# Design review: a minibinder against a DUF386 domain-containing protein from Bacteroidales

The target is a DUF386 domain-containing protein from Bacteroidales.

Target sequence: MTNENLMTAAEAQQWVESREWANGWSVNADKSIDALEFANQYHRNKALWDKLFKFLAETDPMTLEAGKKIVLEEARLWINVLEYTPKSAEETKIESHRNFIDLQYIYEGNELMGLAGKVTPINEYDPVKDRTNYSTDEEIVYSPAPADRFFLYFPKDMHQPSVRSVENPGISRKLVGKIEYAK

Starting binder, the first reference: VEEDVETEDGVQQSDASLLRDQEELLGEVRAKVANNPGASGATQALWASEISIHERSIERVRARMAARAAQ

Nothing here was measured in a lab: the structures are computed, and each effect was called from how a structure prediction model rated the interface.

## First strand and the middle of helix 2

Trial 1 combined T7L and Q12W, on the binder's two strands, with R60Q on helix 2. What this trio did to predicted binding was weaken it, by a large margin. Leu7 kept the old contact with the target's Asn80 and added Leu82. Trp12 still touched Ala66 and Gly67, but Gln12's contacts with Leu82 and Glu83 were gone. Arg60 had formed salt bridges with the target's Glu83 and Glu108; Gln60 held nothing steadily. Losing that charge pairing may have contributed, though the trial cannot separate the three replacements. The reference stayed as it was.

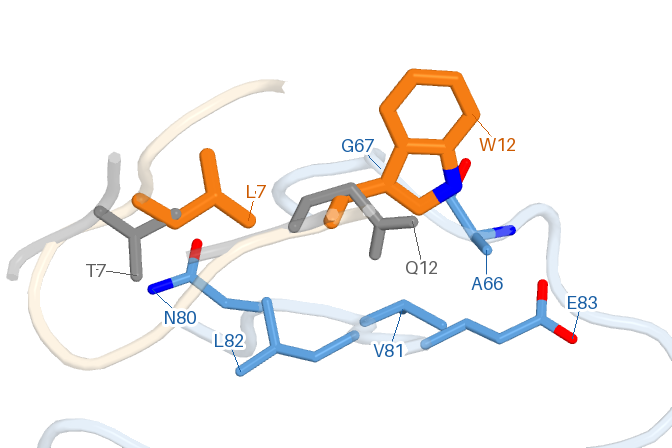
Close-up of T7L and Q12W, with the old side chains gray, the new ones orange and the target's Ala66, Gly67, Asn80, Val81, Leu82 and Glu83 blue. Throughout, dashed lines are the polar contacts of just the one model drawn; the text follows the consensus of the predictions, so the two can differ.

Trial 2 paired T7N on strand 1 with H54L on helix 2. For this variant, binding to the target probably deteriorated. Thr7 had rested against the target's Asn80, which Asn7 only grazed. His54 had hydrogen-bonded to the backbone of Pro169 and lain against Pro169 and Gly170; Leu54 kept only a slight contact with Pro169. Leucine's side chain cannot hydrogen-bond, which may explain part of the loss. The reference was unchanged.

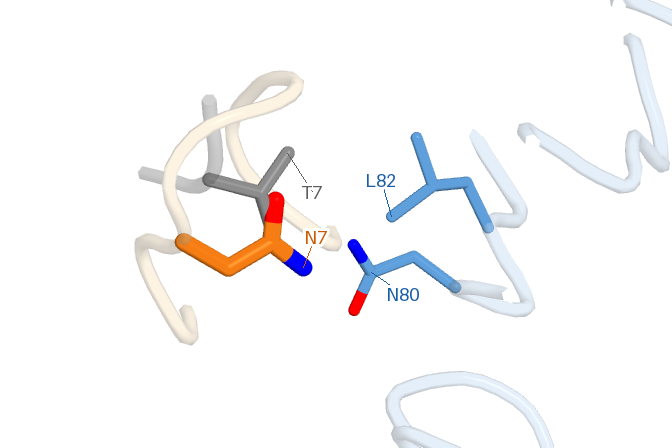
Close-up of T7N, with the target's Asn80 and Leu82.

Trial 3 brought I53S and R60W together on helix 2. Introducing the pair was predicted to raise binding to the target, and both replacements were carried forward. Ile53 had touched only the target's Pro169; Ser53 touched Asn168 as well and hydrogen-bonded to it. Trp60 gave up Arg60's salt bridges with Glu83 and Glu108 but lay against Glu83, Ile171 and Arg173. Arg60 had also sat near the like-charged Arg173, so removing that repulsion may have helped. How much each replacement gave is unknown.

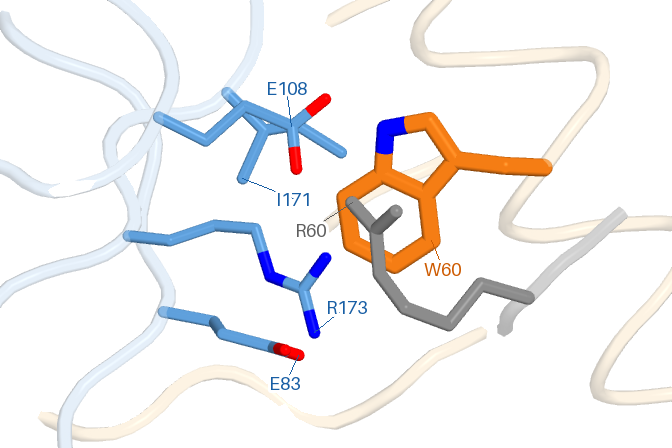
Close-up of R60W, with the target's Glu83, Glu108, Ile171 and Arg173.

## Charged edge of the strands and the Ser53 pocket

Trial 4 joined E6K on strand 1 to S57P on helix 2. What they did to binding, as modelled, was weaken it severely. Glu6 had formed salt bridges with the target's Lys129 and Arg131, while Lys6 had no steady contact, plausibly because it carries the same charge as those residues. Pro57 still touched Ile171 but lost Ser57's hydrogen bond to that residue's backbone and its contact with Gly170. Neither replacement was kept, and their shares cannot be divided.

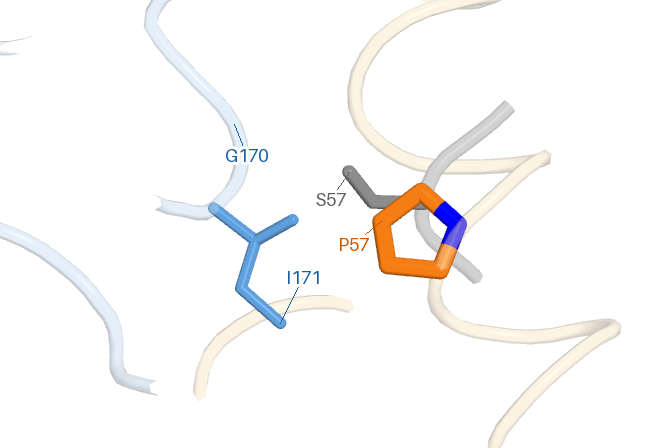
Close-up of S57P, with the target's Gly170 and Ile171.

Trial 5 tested D9L, in the loop between the strands, with S53R on helix 2. For this variant, binding to the target probably deteriorated a great deal. Asp9 had a salt bridge with the target's Lys178. Leu9 gained contact with Asn80 and Leu82 and kept Val176, but an uncharged side chain cannot replace that salt bridge, a likely part of the cost. Arg53 hydrogen-bonded to the backbone of Asn168 but lost Ser53's contact with Pro169. The reference stood.

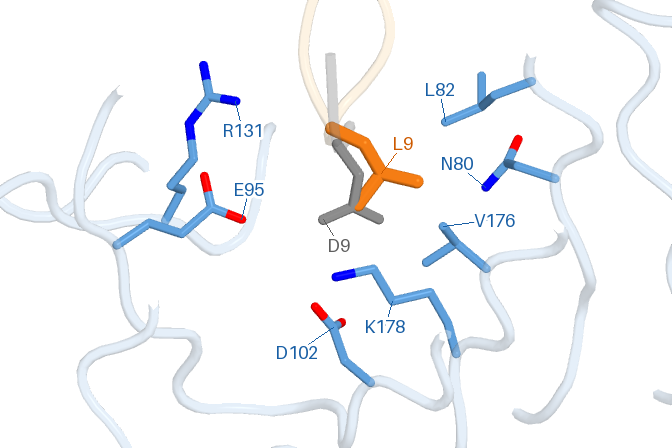
Close-up of D9L, with the target's Asn80, Leu82, Glu95, Asp102, Arg131, Val176 and Lys178.

Trial 6 combined S53I and R64D, both on helix 2. Introducing them was predicted to lower binding to the target sharply. Ile53 kept contact with the target's Asn168 and Pro169 but lost the hydrogen bond to Asn168. Arg64 had formed a salt bridge with Glu83; Asp64 had no steady contact. Two acids repel, so the reversal at position 64 probably hurt, though Ile53 may have added to it. Neither was carried forward.

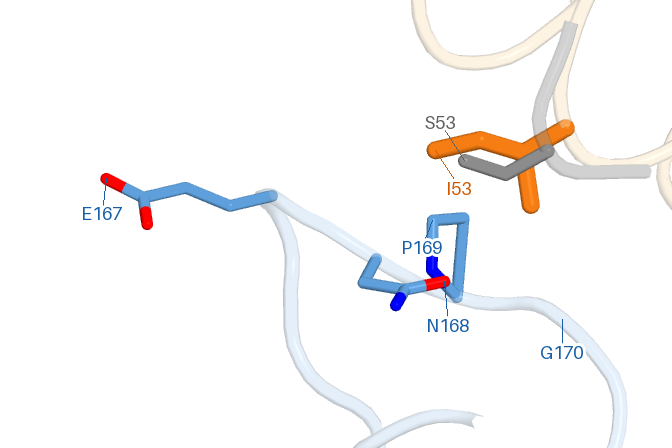
Close-up of S53I, with the target's Glu167, Asn168, Pro169 and Gly170.

Trial 7 made S53T alone. What it did to predicted binding was weaken it, plainly but less than the previous pair. Thr53 still touched the target's Asn168, but the hydrogen bond to that residue and the contact with Pro169 were gone. Threonine keeps serine's hydroxyl, so its extra bulk is the likelier problem. Ser53 stayed in the reference.

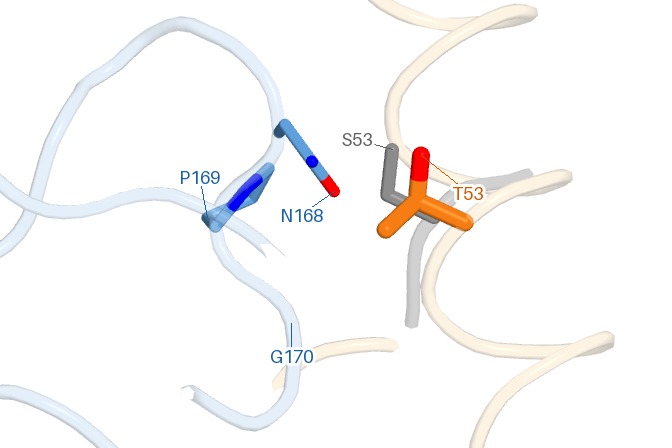
Close-up of S53T, with the target's Asn168, Pro169 and Gly170.

## Asp9, helix 1 and the start of helix 2

Trial 8 changed three places at once: D9E in the loop, L18V on helix 1 and E50Q on helix 2. For this variant, predicted binding to the target probably persisted about unchanged. Glu9 kept the salt bridge with the target's Lys178 and added contact with Leu82. Val18 held Tyr84 and Ile171 but lost Glu83. Gln50 exchanged Glu50's salt bridge with Arg164 for a hydrogen bond to the backbone of Val166. These gains and losses may have offset one another. None of the three entered the reference.

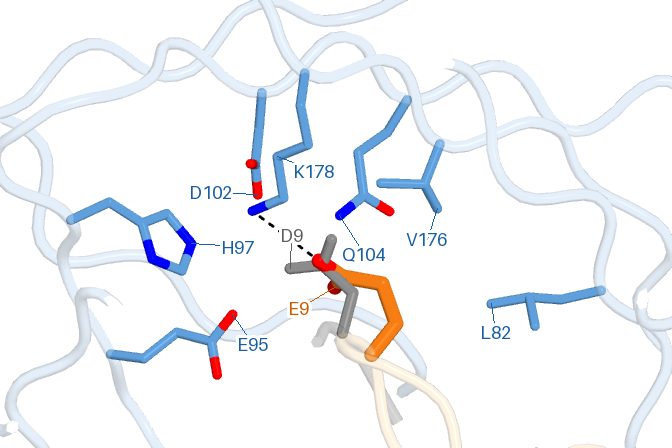
Close-up of D9E, with the target's Leu82, Glu95, His97, Asp102, Gln104, Val176 and Lys178.

Trial 9 brought in E6L on strand 1, E8R in the following loop and L18H on helix 1. Introducing all three was predicted to lower binding to the target strongly. The model settled on no reliable placement, so the new side chains' contacts cannot be read. In the reference, Glu6 paired with the target's Lys129 and Arg131, Glu8 paired with Lys69, and Leu18 lay against Glu83, Tyr84 and Ile171. Arg8 put a positive charge where Glu8 had met Lys69, which may have been one source of trouble. The reference was retained.

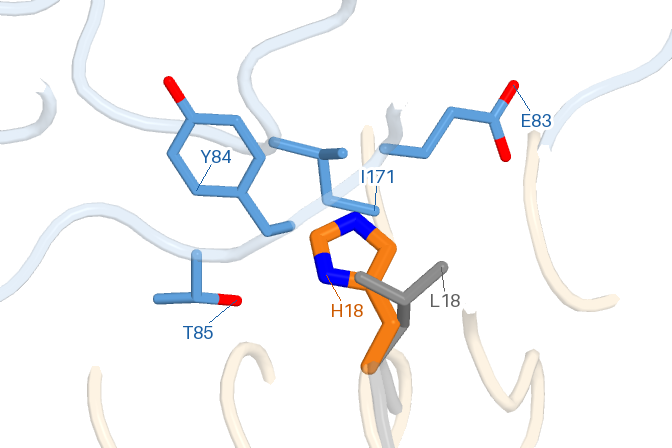
Close-up of L18H, the variant laid onto the earlier design's pose, with the target's Glu83, Tyr84, Thr85 and Ile171.

Trial 10 made V61T alone, on helix 2. What it did to binding, by prediction, was weaken it by a large margin. Val61 had only brushed the target's Ile171, and Thr61 only brushed Glu83. Nearby, Gln22 lost its hydrogen bond to Thr85, while Asp21 gained one. The contacts do not explain so large a drop. Val61 remained.

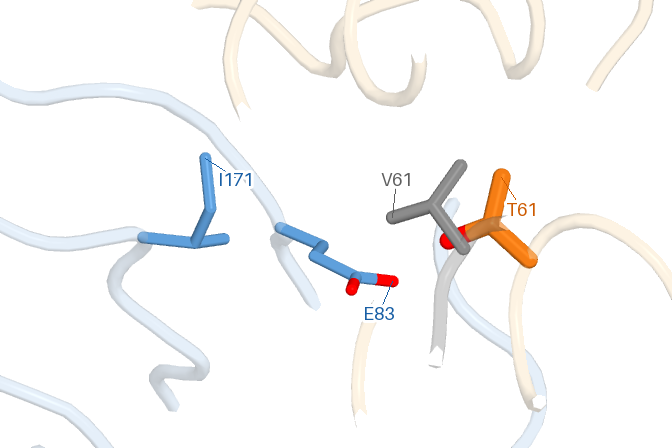
Close-up of V61T, with the target's Glu83 and Ile171.

Trial 11 made E50Q alone, near the start of helix 2. For this variant, binding to the target probably improved, and Gln50 joined the reference. The salt bridge with the target's Arg164 and the packing against Val166 disappeared, but Gln50 hydrogen-bonded to Val166's backbone and kept Pro169. Leu46 and Ser49 also gained contacts with Glu167. Removing a negative charge near that acid may have helped.

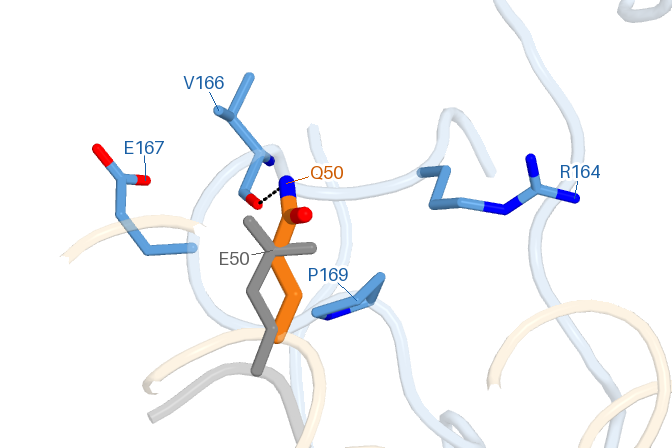
Close-up of E50Q, with the target's Arg164, Val166, Glu167 and Pro169.

## Second strand and the two helix faces

Trial 12 combined V11K on strand 2, D21L on helix 1 and S49Y on helix 2. Introducing the three was predicted to lower binding to the target. Lys11 grazed the target's Tyr84 but no longer Glu83, and Leu21 kept Asp21's contact with Thr85. Ser49 had hydrogen-bonded to the backbone of Glu167, whereas Tyr49 barely met that residue. Tyrosine may be too large there, but the effect belongs to the trio. Nothing was carried forward.

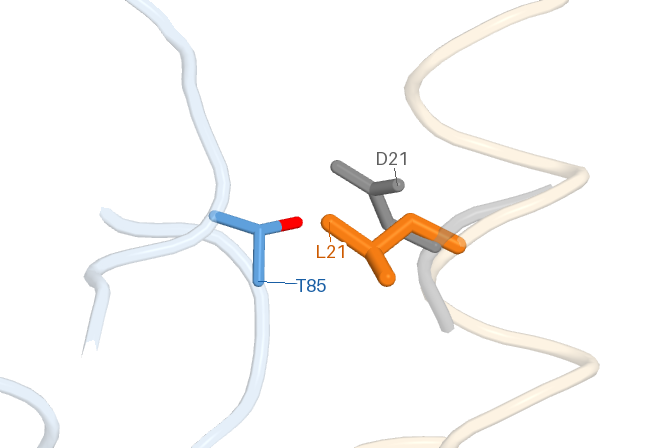
Close-up of D21L, with the target's Thr85.

Trial 13 put V11A on strand 2, Q13R in the loop before helix 1 and S57Q on helix 2. What they did to predicted binding was weaken it greatly. The whole pose shifted. Arg13 still touched the target's Tyr84 but lost the backbone pairing with Glu83 and the side-chain hydrogen bond to Thr85's backbone. Ala11 lost its predecessor's slight contacts, while Gln57 kept those of Ser57 and added Gly170. Arginine's size and charge may suit position 13 poorly, but the shift prevents a firm assignment. The reference held.

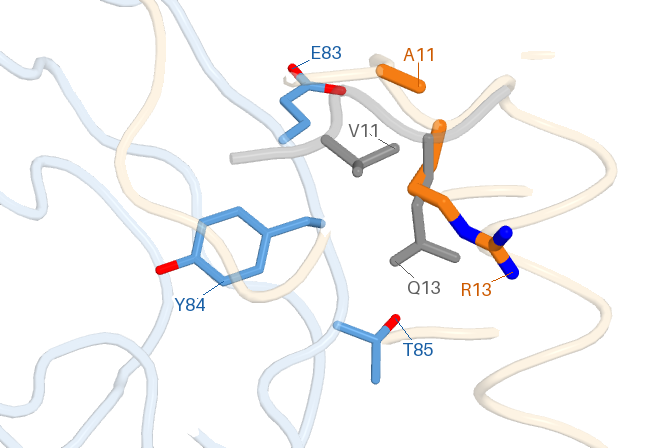
Close-up of V11A and Q13R, with the target's Glu83, Tyr84 and Thr85.

Trial 14 made Q50H alone on helix 2. For this variant, binding to the target probably deteriorated. His50 kept both of Gln50's interactions, the hydrogen bond to Val166's backbone and the contact with Pro169. The only listed loss was Leu46's contact with the target's Glu167, which explains little on its own. Gln50 stayed.

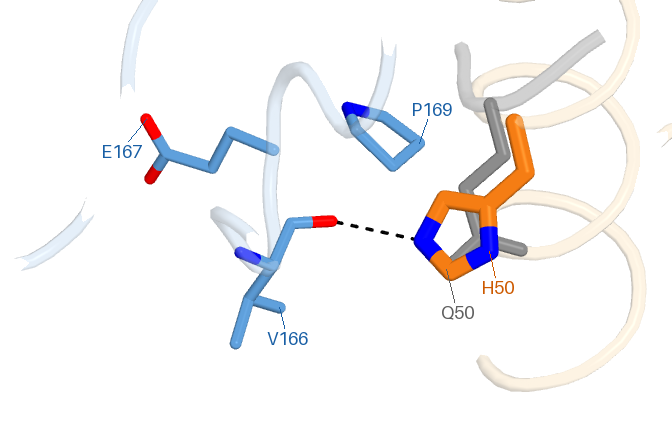
Close-up of Q50H, with the target's Val166, Glu167 and Pro169.

Trial 15 joined L25T on helix 1 to S49T and S57D on helix 2. Introducing this set was predicted to lower binding to the target. Thr25 only grazed the target's Arg164, where Leu25 had packed, and Thr49 lost Ser49's hydrogen bond to the backbone of Glu167. Asp57 reproduced Ser57's contacts with Ile171. Threonine's smaller nonpolar surface may have mattered at position 25, but no single replacement can be blamed. The reference was kept.

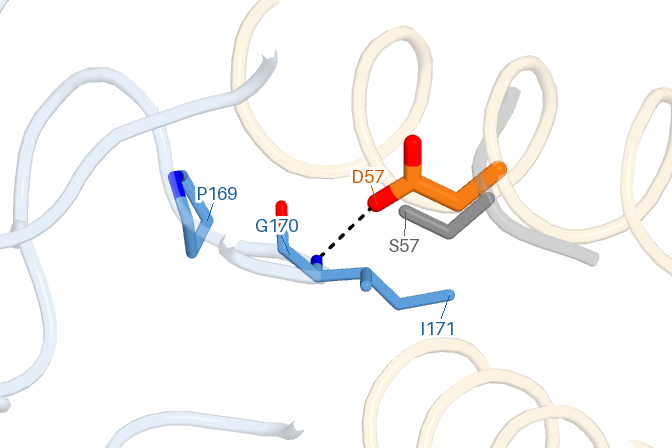
Close-up of S57D, with the target's Pro169, Gly170 and Ile171.

Trial 16 combined E8P in the first loop, V11I on strand 2 and W60Y on helix 2. What the trio did to predicted binding was strengthen it, and all three became part of the reference. Pro8 left the target's Trp78 for Lys129, while the neighboring Asp9 gained a hydrogen bond to Trp78. Ile11 made only slight contacts, now including Leu82. Tyr60 gave up Ile171 but kept Glu83 and Arg173 and hydrogen-bonded to both. Tyrosine offers both an aromatic ring and a hydroxyl, a plausible advantage, though not one isolated here.

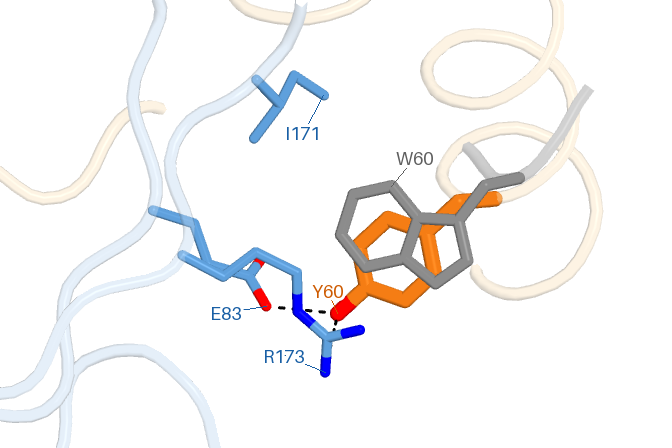
Close-up of W60Y, with the target's Glu83, Ile171 and Arg173.

Trial 17 paired I11F on strand 2 with Q22D on helix 1. For this variant, binding to the target probably deteriorated. Phe11 brushed the same target residues as Ile11. Asp22 kept Ile171 but lost Gln22's hydrogen bond to Thr85 and its contact with Gly170. Aspartate is shorter than glutamine, which may account for those losses. Neither replacement was adopted.

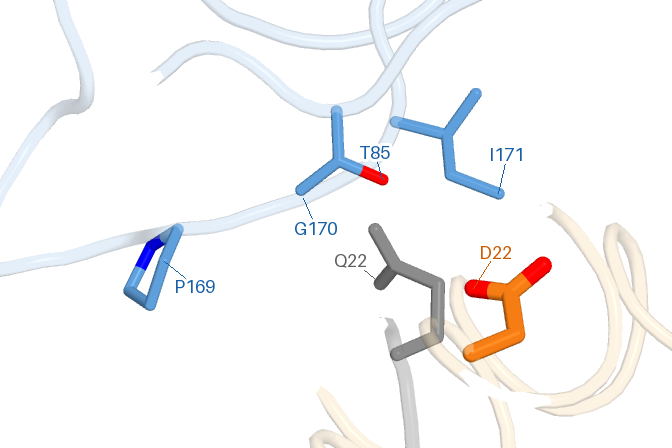
Close-up of Q22D, with the target's Thr85, Pro169, Gly170 and Ile171.

Trial 18 tested L18A and Q22L on helix 1 with S57N on helix 2. Introducing them together was predicted to lower binding to the target by a wide margin. Leu18 had packed against the target's Tyr84 and Ile171; Ala18, probably too small, reached neither steadily. Leu22 kept Ile171 but lost Thr85 and Gly170. Asn57 gained a hydrogen bond to Arg173 but lost the one to Ile171's backbone. The reference was unchanged.

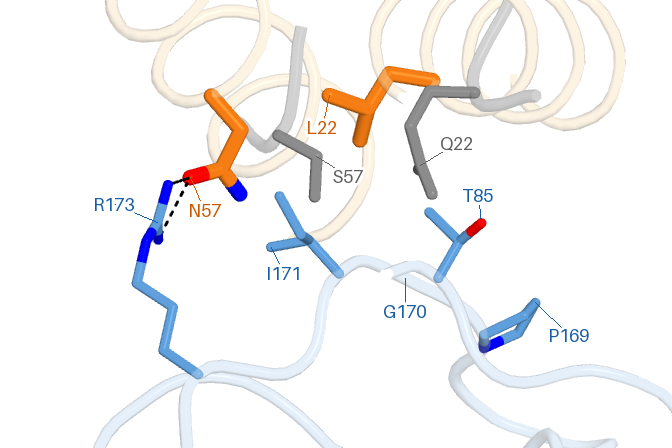
Close-up of Q22L and S57N, with the target's Thr85, Pro169, Gly170, Ile171 and Arg173.

## The complete interface

The best design overall was the one from trial 16, predicted to be far better than the start. It carries E8P, V11I, E50Q, I53S and, by way of tryptophan, R60Y.

Final binder: VEEDVETPDGIQQSDASLLRDQEELLGEVRAKVANNPGASGATQALWASQISSHERSIEYVRARMAARAAQ

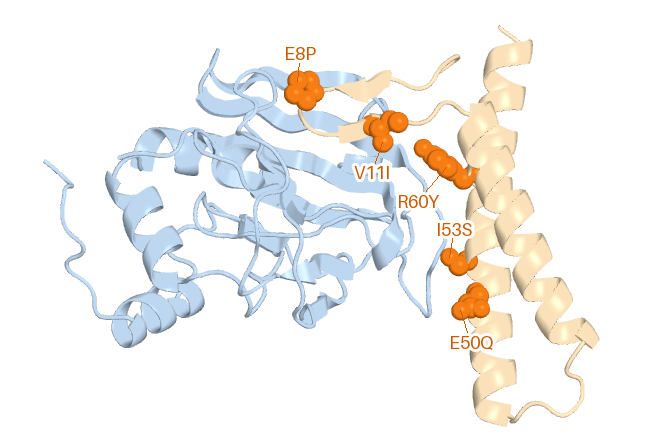
The whole final complex, with the target pale blue, the binder pale orange and the side chains that differ from the start shown as orange spheres.

## What this target wants from a binder

The predictions favor a helix 2 that meets the target's 166–171 loop with small or neutral polar side chains. Serine at 53 has the firmest support, since threonine alone was worse; isoleucine and arginine also fell short, but in combinations. Glutamine at 50 beat both glutamate and histidine in single replacements. Serine at 57 outlasted proline, glutamine, aspartate and asparagine, though never in isolation. Val61 should stay, even though its contacts do not show why.

At position 60, facing Glu83 and Arg173, an aromatic residue is favored, with tyrosine in the best design; its separate contribution is untested. Keeping Arg64 for Glu83 and an acid at position 9 for Lys178 is sensible charge matching, supported only by combined trials.

On helix 1, the predictions favor a sizeable nonpolar side chain at 18, against Tyr84 and Ile171, and glutamine at 22, for Thr85 and Gly170. On the strand side, Gln12 and Gln13 hold the stretch from Ala66 to Thr85 through hydrogen bonds and are best left alone.

What to avoid is added positive charge near Lys69, Lys129 and Arg131, an acid facing Glu83, and bulk at position 53. Most of these cautions come from grouped replacements, so testing them singly would be the most useful next step.